Mutations in a minibinder against an Alistipes cupin domain

The binder covered several largely hydrophobic strands of the target, a cupin type-2 domain-containing protein from Alistipes, along with neighbouring loops bearing histidines and charged side chains.

Target sequence: MSDGKGPTAERIAASSSSWNGEPLPAYPAGRPLVSLLRILIPPHARLEEHFHPVVNAGVVLRGELTVVAGNGTERTFRPGEGIVEMVGTLHYGENRGDDEVELVMFYAGAEGVPLSVKSEP

Starting 65-residue minibinder: MTEFERLQEEAKRKAKEAKTAEERRARAAEYDARAEQLAKENGEVAIAYDTEDGEFIIQFQKIGV

Structure prediction before any mutation:
């Protein structure tokens, strides 16, 4: 338990590159539209392949999220870990475990710009 | 016209028709809630906002991480 010490902070992510090493683009032009999404992914679910046109980052709260890039590179994020997601690169998220994944994602967006764009079949 | 597009257009119109700021906020809240429900039923998320020109917009977005 805290013994009354002052505030502390833990850096869970800070980067100019996505988790797979790709440089992040500039923030979009236009009027900002900030979005925070709480996303729940059922056990063994795989989300559709997509890309993000805007910088997005977040944190895993429960479960373990695996993100798979189009080139096959992947990373699994555990509770408390921060995610600086790819921008412009096709990928998908997957819950390979038996527990629900819960995460919060922040999007540095702009009015009229989608948060994600589904790949074509 | 899709159900999403129909809701978007109705929400914009009803918010614009409000006679007071309080009524506008109540209508925006109603349509935000309806859009959220519709989005959940379809595996999406709804994002509602006011443009600089004062229009009420609902944007539907696929979930992706």
């Amino acid at each position: 338990m805290s013994d009354g010490k002052g505030p502390t902070a833990e850096r869970i992510a800070a980067s100019s590159s996505s988790w797979n090493g790709e440089p992040l683009p500039a923030y979009p032009a236009g009027r900002p539209l900030v979005s925070l999404l709480r996303i729940l992914i059922p056990p063994h679910a795989r989300l559709e392949e997509h890309f993000h046109p805007v910088v997005n980052a977040g944190v895993v709260l429960r479960g373990e999220l695996t993100v798979v890039a189009g080139n096959g590179t992947e990373r699994t994020f555990r509770p408390g870990e921060g995610i600086v997601e790819m921008v412009g690169t096709l990928h998908y998220g997957e819950n390979r475990g038996d527990d629900e994944v819960e995460l919060v994602m922040f999007y540095a967006g702009a009015e009229g710009v989608p948060l994600s764009v589904k790949s074509e079949p | 016209m899709t159900e999403f597009e129909r809701l978007q257009e109705e929400a914009k119109r009803k918010a614009k028709e409000a006679k007071t700021a309080e009524e506008r906020r109540a209508r925006a809240a109603e349509y935000d809630a309806r859009a959220e429900q519709l989005a959940k039923e379809n595996g999406e998320v709804a994002i509602a906002y006011d443009t600089e020109d004062g229009e009420f917009i609902i944007q539907f977005q696929k979930i992706g991480v």

At the start, the binder's first strand laid Val45, Ile47 and Tyr49 against target Leu37, Leu115 and Leu33, respectively. Its second strand followed the target loop around Pro114, and its tail reached target His50 and Leu65. All structures and binding effects here were computed, not measured, and may be mistaken. Each mutant was made from, and compared with, the incumbent, the best design up to that point.

1. The first mutant had arginine in place of Gln59, a second-strand residue that grazed target Gly112, Val113 and Pro114. It was predicted to bind far worse. No reliable pose emerged, perhaps because a long, positive side chain fitted poorly beside this loop.

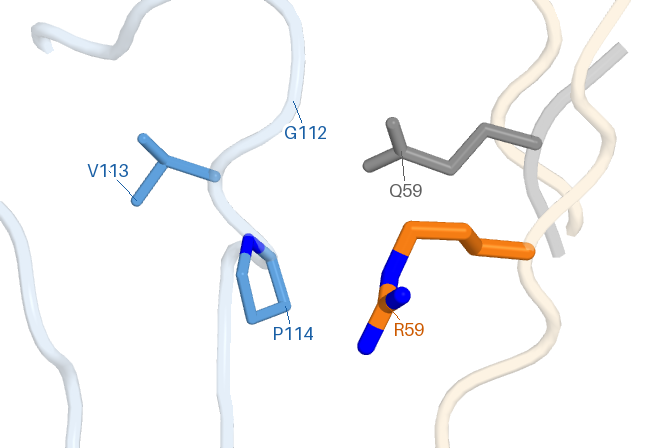
Arginine (orange) in place of Gln59 (gray), with target Gly112, Val113 and Pro114 (blue). Throughout, dashed lines are the polar contacts of just the one model drawn; some don't hold up in repeat predictions, and the text doesn't count them.

2. Valine in place of Ile47, arginine in place of Tyr49, leucine in place of Asp50 and aspartate in place of Gln59 came together. Ile47 had rested on target Leu115, Tyr49 on target Leu33 and Glu111, and the Asp50 backbone had hydrogen-bonded to target Arg31. The result was a much poorer predicted binder, with no dependable placement. Losing hydrophobic packing along the first strand was one plausible cause.

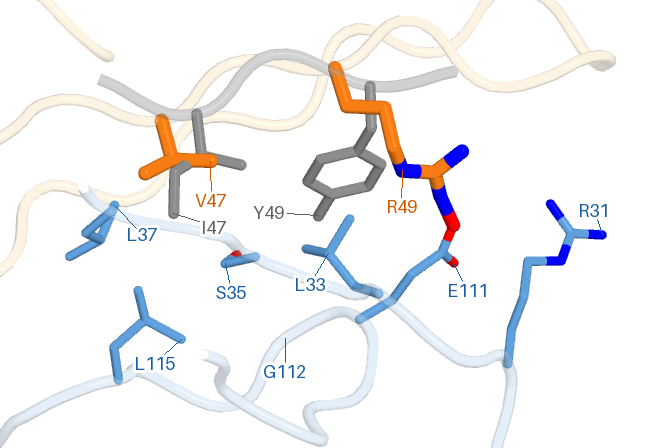
Arginine in place of Tyr49 and valine in place of Ile47, with target Leu33, Glu111 and Leu115.

3. The tail received valine in place of Gly64, whose backbone had hydrogen-bonded to target Tyr107. This was predicted to boost binding, and the mutant became the incumbent. Val64 lay against target Glu48 and His50, while binder Lys62 lost its backbone bond to target Ser116 and binder Ile63 left target Ile39. The new packing probably outweighed those losses, perhaps helped by Lys62 no longer sitting near the like-charged target Lys118.

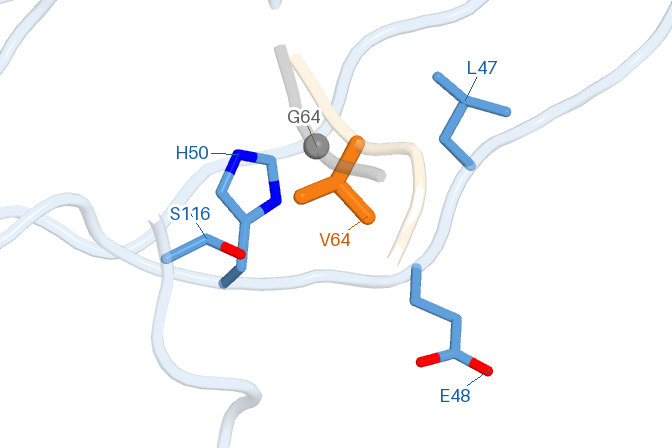
Valine in place of Gly64, with target Leu47, Glu48, His50 and Ser116.

4. Glutamine in place of Glu52 was paired with histidine in place of Val65. The loop residue Glu52 had leaned on target Arg31; the terminal Val65 had touched target Leu65 and made backbone hydrogen bonds to target His50 and Gly93. The pair was predicted to be very damaging. No trustworthy complex resulted, though histidine may have been too large and polar for the valine's site.

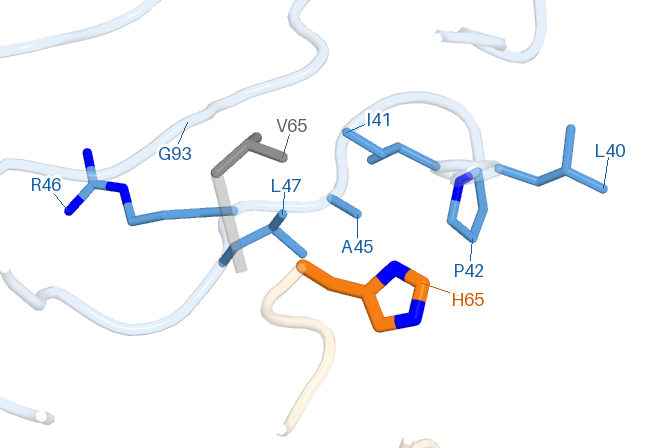
Histidine in place of Val65, laid onto the earlier design's pose, with target Ile41, Leu47 and Gly93.

5. This mutant carried arginine in place of Tyr49 and tyrosine in place of Val65, the neighbour of target Leu65. Besides its packing, Tyr49 had by now hydrogen-bonded to the backbone of target Gly112. The mutant was expected to be a far weaker binder and could not be placed with confidence. Disturbing either hydrophobic contact might have been responsible.

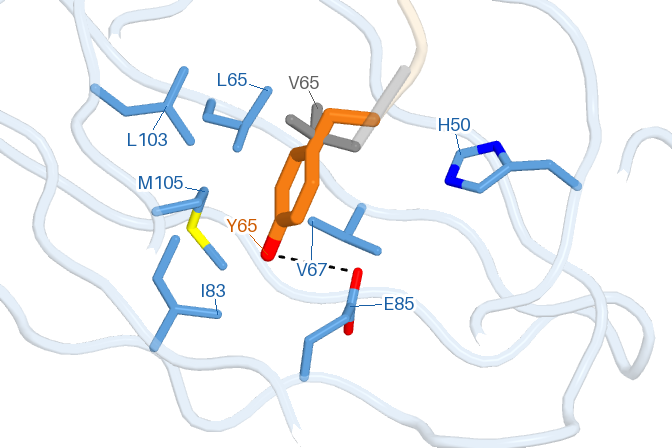
Tyrosine in place of Val65, with target His50, Leu65, Leu103 and Met105.

6. Valine in place of Ile47 and aspartate in place of Gln59 returned as a pair, at positions that had met target Leu115 and skimmed its loop. They were predicted to diminish binding. Val47 only brushed target Leu33 and Leu115, Asp59 made no lasting contact, and binder Gln61 lost its bond to target Ser116. Both shorter side chains seemed to lack reach.

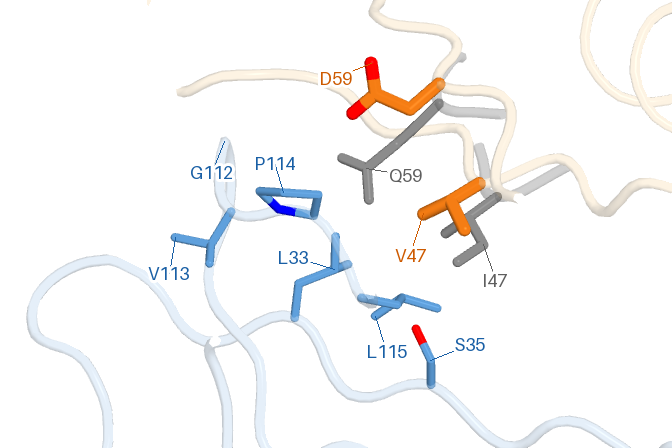
Valine in place of Ile47 and aspartate in place of Gln59, with target Leu33, Val113, Pro114 and Leu115.

7. Next came aspartate in place of Gln61, which had packed from the second strand against target Pro114 and Leu115 and hydrogen-bonded to the target backbone at Leu115 and Ser116. The mutation was predicted to be tolerated, without gain, and was not kept. Asp61 held only target Leu115, but binder Ile63 regained target Ile39, possibly in compensation.

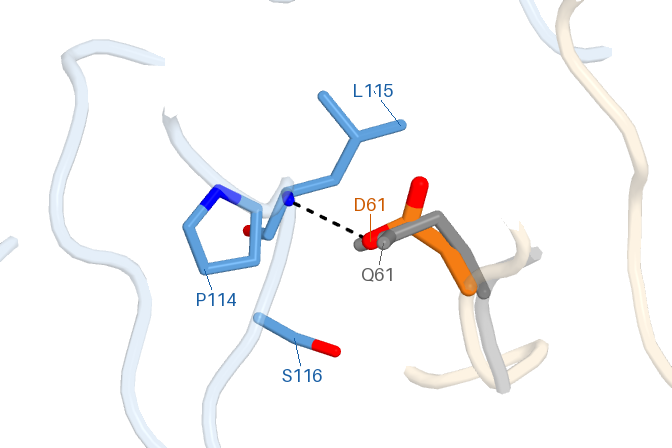
Aspartate in place of Gln61, with target Pro114, Leu115 and Ser116.

8. Glutamate in place of Lys62 reversed a tail charge that had lightly touched target Glu48 and Ser116. Predicted binding was essentially unchanged, and the incumbent stayed. Glu62 formed a salt bridge with target Lys118, but such pairs often barely repay the cost of shedding water, which may have applied here.

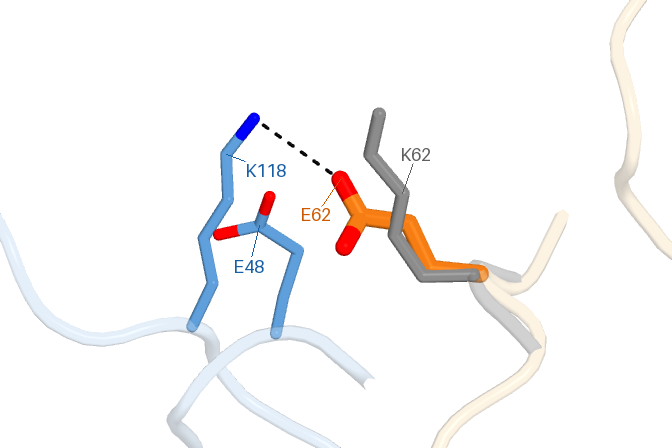
Glutamate in place of Lys62, with target Glu48 and Lys118.

9. Threonine in place of Val65 exchanged a methyl for a hydroxyl in the residue resting on target Leu65. This mutant was predicted to bind worse. Thr65 kept that contact and the bond to target Gly93 but lost the one to target His50; binder Gln61 also lost its bond to target Ser116, and Val64 its packing against target Glu48. With shape nearly conserved, added polarity was the likely cause.

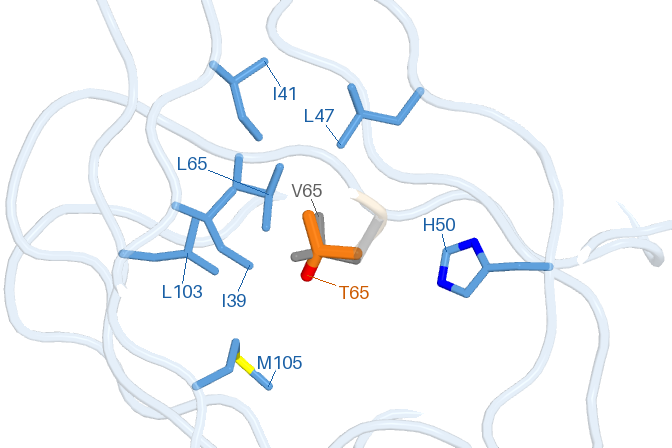
Threonine in place of Val65, with target Ile39, His50, Leu65 and Leu103.

10. Proline in place of Asp50 accompanied glutamate in place of Gln61. Asp50 had by then only skimmed target Arg31 and Glu111, whereas Gln61 had gripped target Pro114 through Ser116. The combination was predicted to be advantageous and became the incumbent. Pro50 grazed target Glu111, and Glu61 preserved the glutamine's packing and hydrogen bonds. The contacts did not explain the gain, and neither mutation could be credited alone.

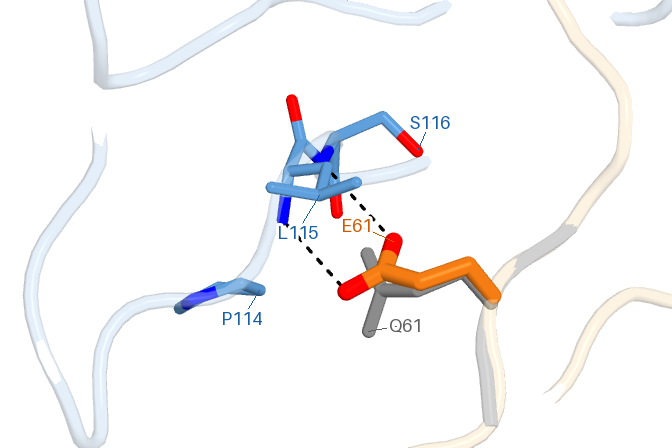
Glutamate in place of Gln61, with target Pro114, Leu115 and Ser116.

11. The second helix received lysine in place of Gln37, which had no persistent target contact. The mutant was predicted to bind about as well and was set aside. Lys37 also stayed clear of the target, which probably made its charge unimportant.

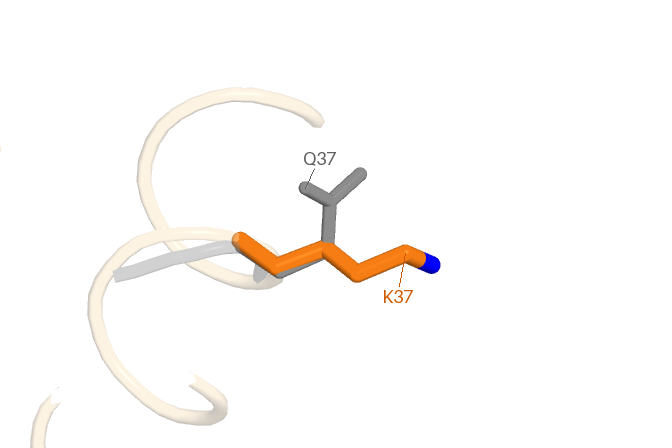
Lysine in place of Gln37, with no target residue near enough to draw.

12. This mutant combined isoleucine in place of Arg27, leucine in place of Glu44, arginine in place of Gln59 and methionine in place of Glu61. The first two positions lay off the interface; Gln59 now hydrogen-bonded to the target backbone at Val113, and Glu61 at Leu115 and Ser116. The set was predicted to diminish binding sharply and gave no credible pose. Arg59, already harmful alone, was a likely contributor, and methionine could not have replaced the glutamate's hydrogen bonds.

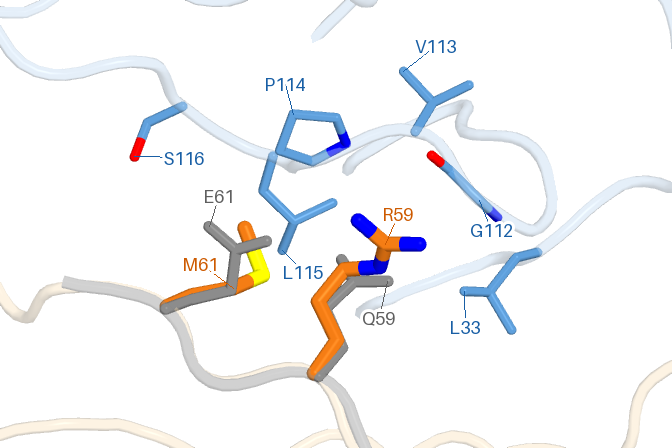
Methionine in place of Glu61 and arginine in place of Gln59, laid onto the earlier design's pose, with target Val113 through Ser116.

13. The tail took proline in place of Lys62, which had brushed target Glu48 and Ser116, and glycine in place of Val64, which had covered target Glu48 and His50. A weaker binder was expected from this pair. Pro62 met target Ser116 and Lys118, Gly64 bonded to target Tyr107 again, and the tail gained target Leu47 and Leu103, but binder Gln59 lost its hydrogen bond. Removing the valine, previously helpful alone, was the likeliest explanation.

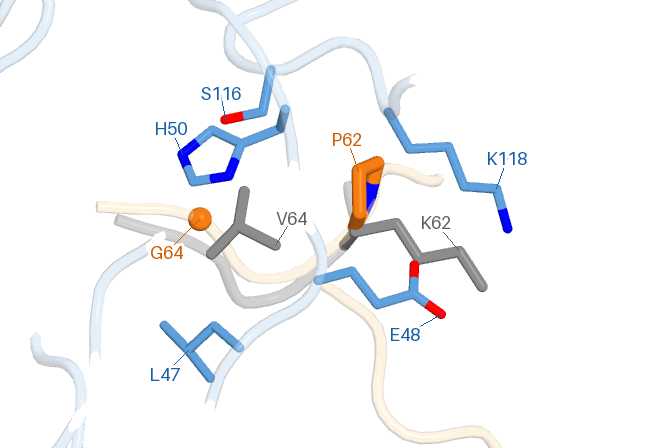
Glycine in place of Val64 and proline in place of Lys62, with target Glu48, His50, Ser116 and Lys118.

14. Aspartate in place of Glu36 shortened a second-helix residue that had no stable contact with the target. The mutant was a poorer predicted binder. Asp36 made none either, so contacts offered no explanation; aspartate's lower helix propensity may have mattered.

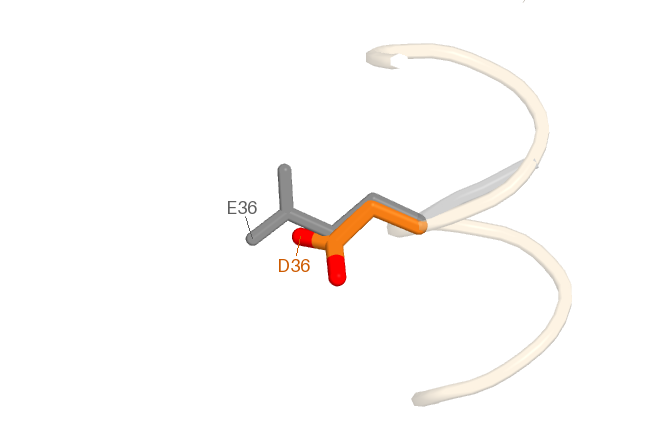
Aspartate in place of Glu36, with no target residue near enough to draw.

15. Tyrosine in place of Val64 and tryptophan in place of Val65 enlarged the residues lying against target Glu48, His50 and Leu65. The mutant was predicted to bind much worse, although its contacts broadened. Tyr64 added target Ser116 and Lys118, while Trp65 reached target Ile39, His52, Val67, Ile83, Glu85, Leu103 and Met105 and hydrogen-bonded to target Tyr107. These contacts did not account for the loss, but the rings may have crowded the site.

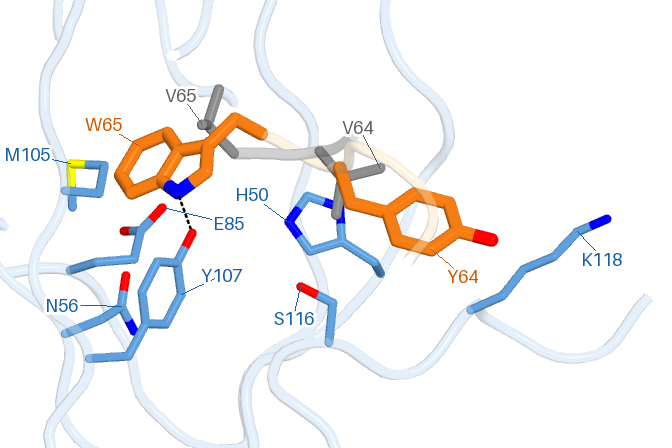
Tryptophan in place of Val65 and tyrosine in place of Val64, with target His50, Glu85, Met105, Tyr107 and Lys118.

16. Leucine in place of Tyr49 was combined with histidine in place of Val65. The tyrosine had engaged target Leu33, Glu111 and Gly112, and the valine target Leu65 and Gly93. These mutations were predicted to be severely damaging, leaving the pose uncertain. Leucine lacked the tyrosine's ring and hydroxyl, and histidine again probably suited the terminal site poorly, but their effects were inseparable.

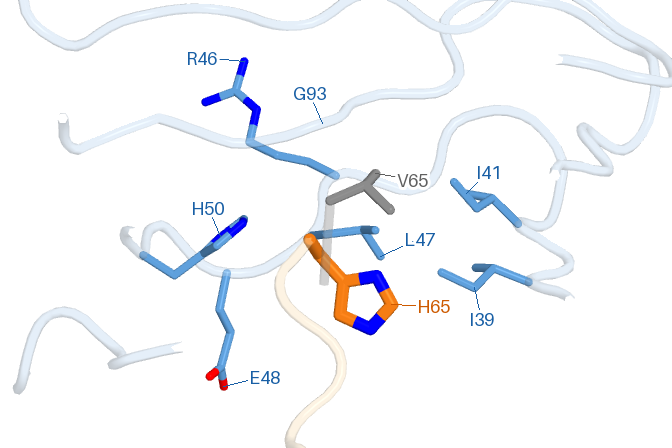
Histidine in place of Val65, laid onto the earlier design's pose, with target Ile39, His50 and Gly93.

17. Methionine in place of Phe4, glycine in place of Ala15 and glutamine in place of Ala28, all helical positions off the interface, joined proline in place of Lys62, which had grazed target Glu48 and Ser116. This mutant was predicted to bind better and became the incumbent. Of the new residues, only Pro62 met the target, at Lys118. It may have stiffened the tail, but it was never tried alone and had also appeared in a poorer mutant.

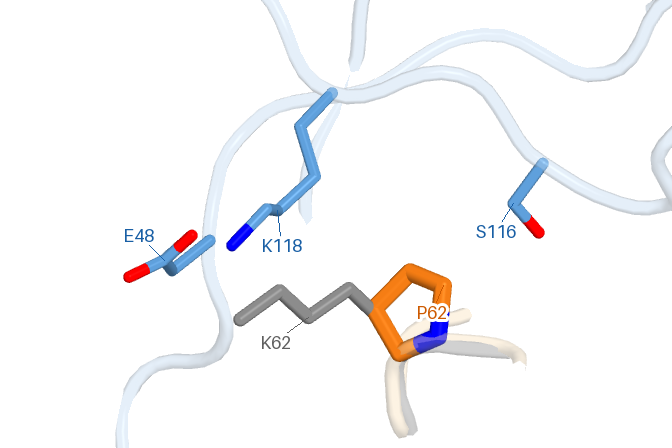
Proline in place of Lys62, with target Glu48, Ser116 and Lys118.

Mutant 17 was the best design overall, a far better predicted binder than the start, with a confidently modelled interface. It carried Met4, Gly15, Gln28, Pro50, Glu61, Pro62 and Val64.

Final sequence: MTEMERLQEEAKRKGKEAKTAEERRARQAEYDARAEQLAKENGEVAIAYPTEDGEFIIQFEPIVV

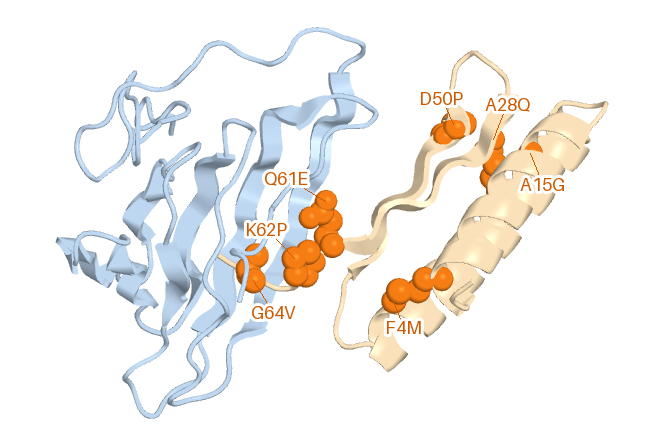
The final complex, with the target pale blue, the binder pale orange and side chains differing from the start as orange spheres.

The predictions favored a hydrophobic first strand, with binder Val45 on target Leu37, Ile47 on target Leu115, and Tyr49 covering target Leu33 and Glu111 while bonding to target Gly112. Nearby, binder Glu52 formed a salt bridge with target Arg31. On the second strand they favored polar side chains able to reach the target backbone, Gln59 at Val113 and Glu61 at Leu115 and Ser116, although aspartate was tolerated at 61. In the tail they favored compact nonpolar residues, Val64 against target Glu48 and His50, and Val65 against target Ile39 and Leu65 with a backbone bond to target Gly93; binder position 62 was more permissive.

They disfavored arginine at binder position 59, threonine at 65 and aspartate at 36. Combinations that shortened Ile47, replaced Tyr49 or put a ring at 65 were also predicted to bind worse, even where the number of contacts grew.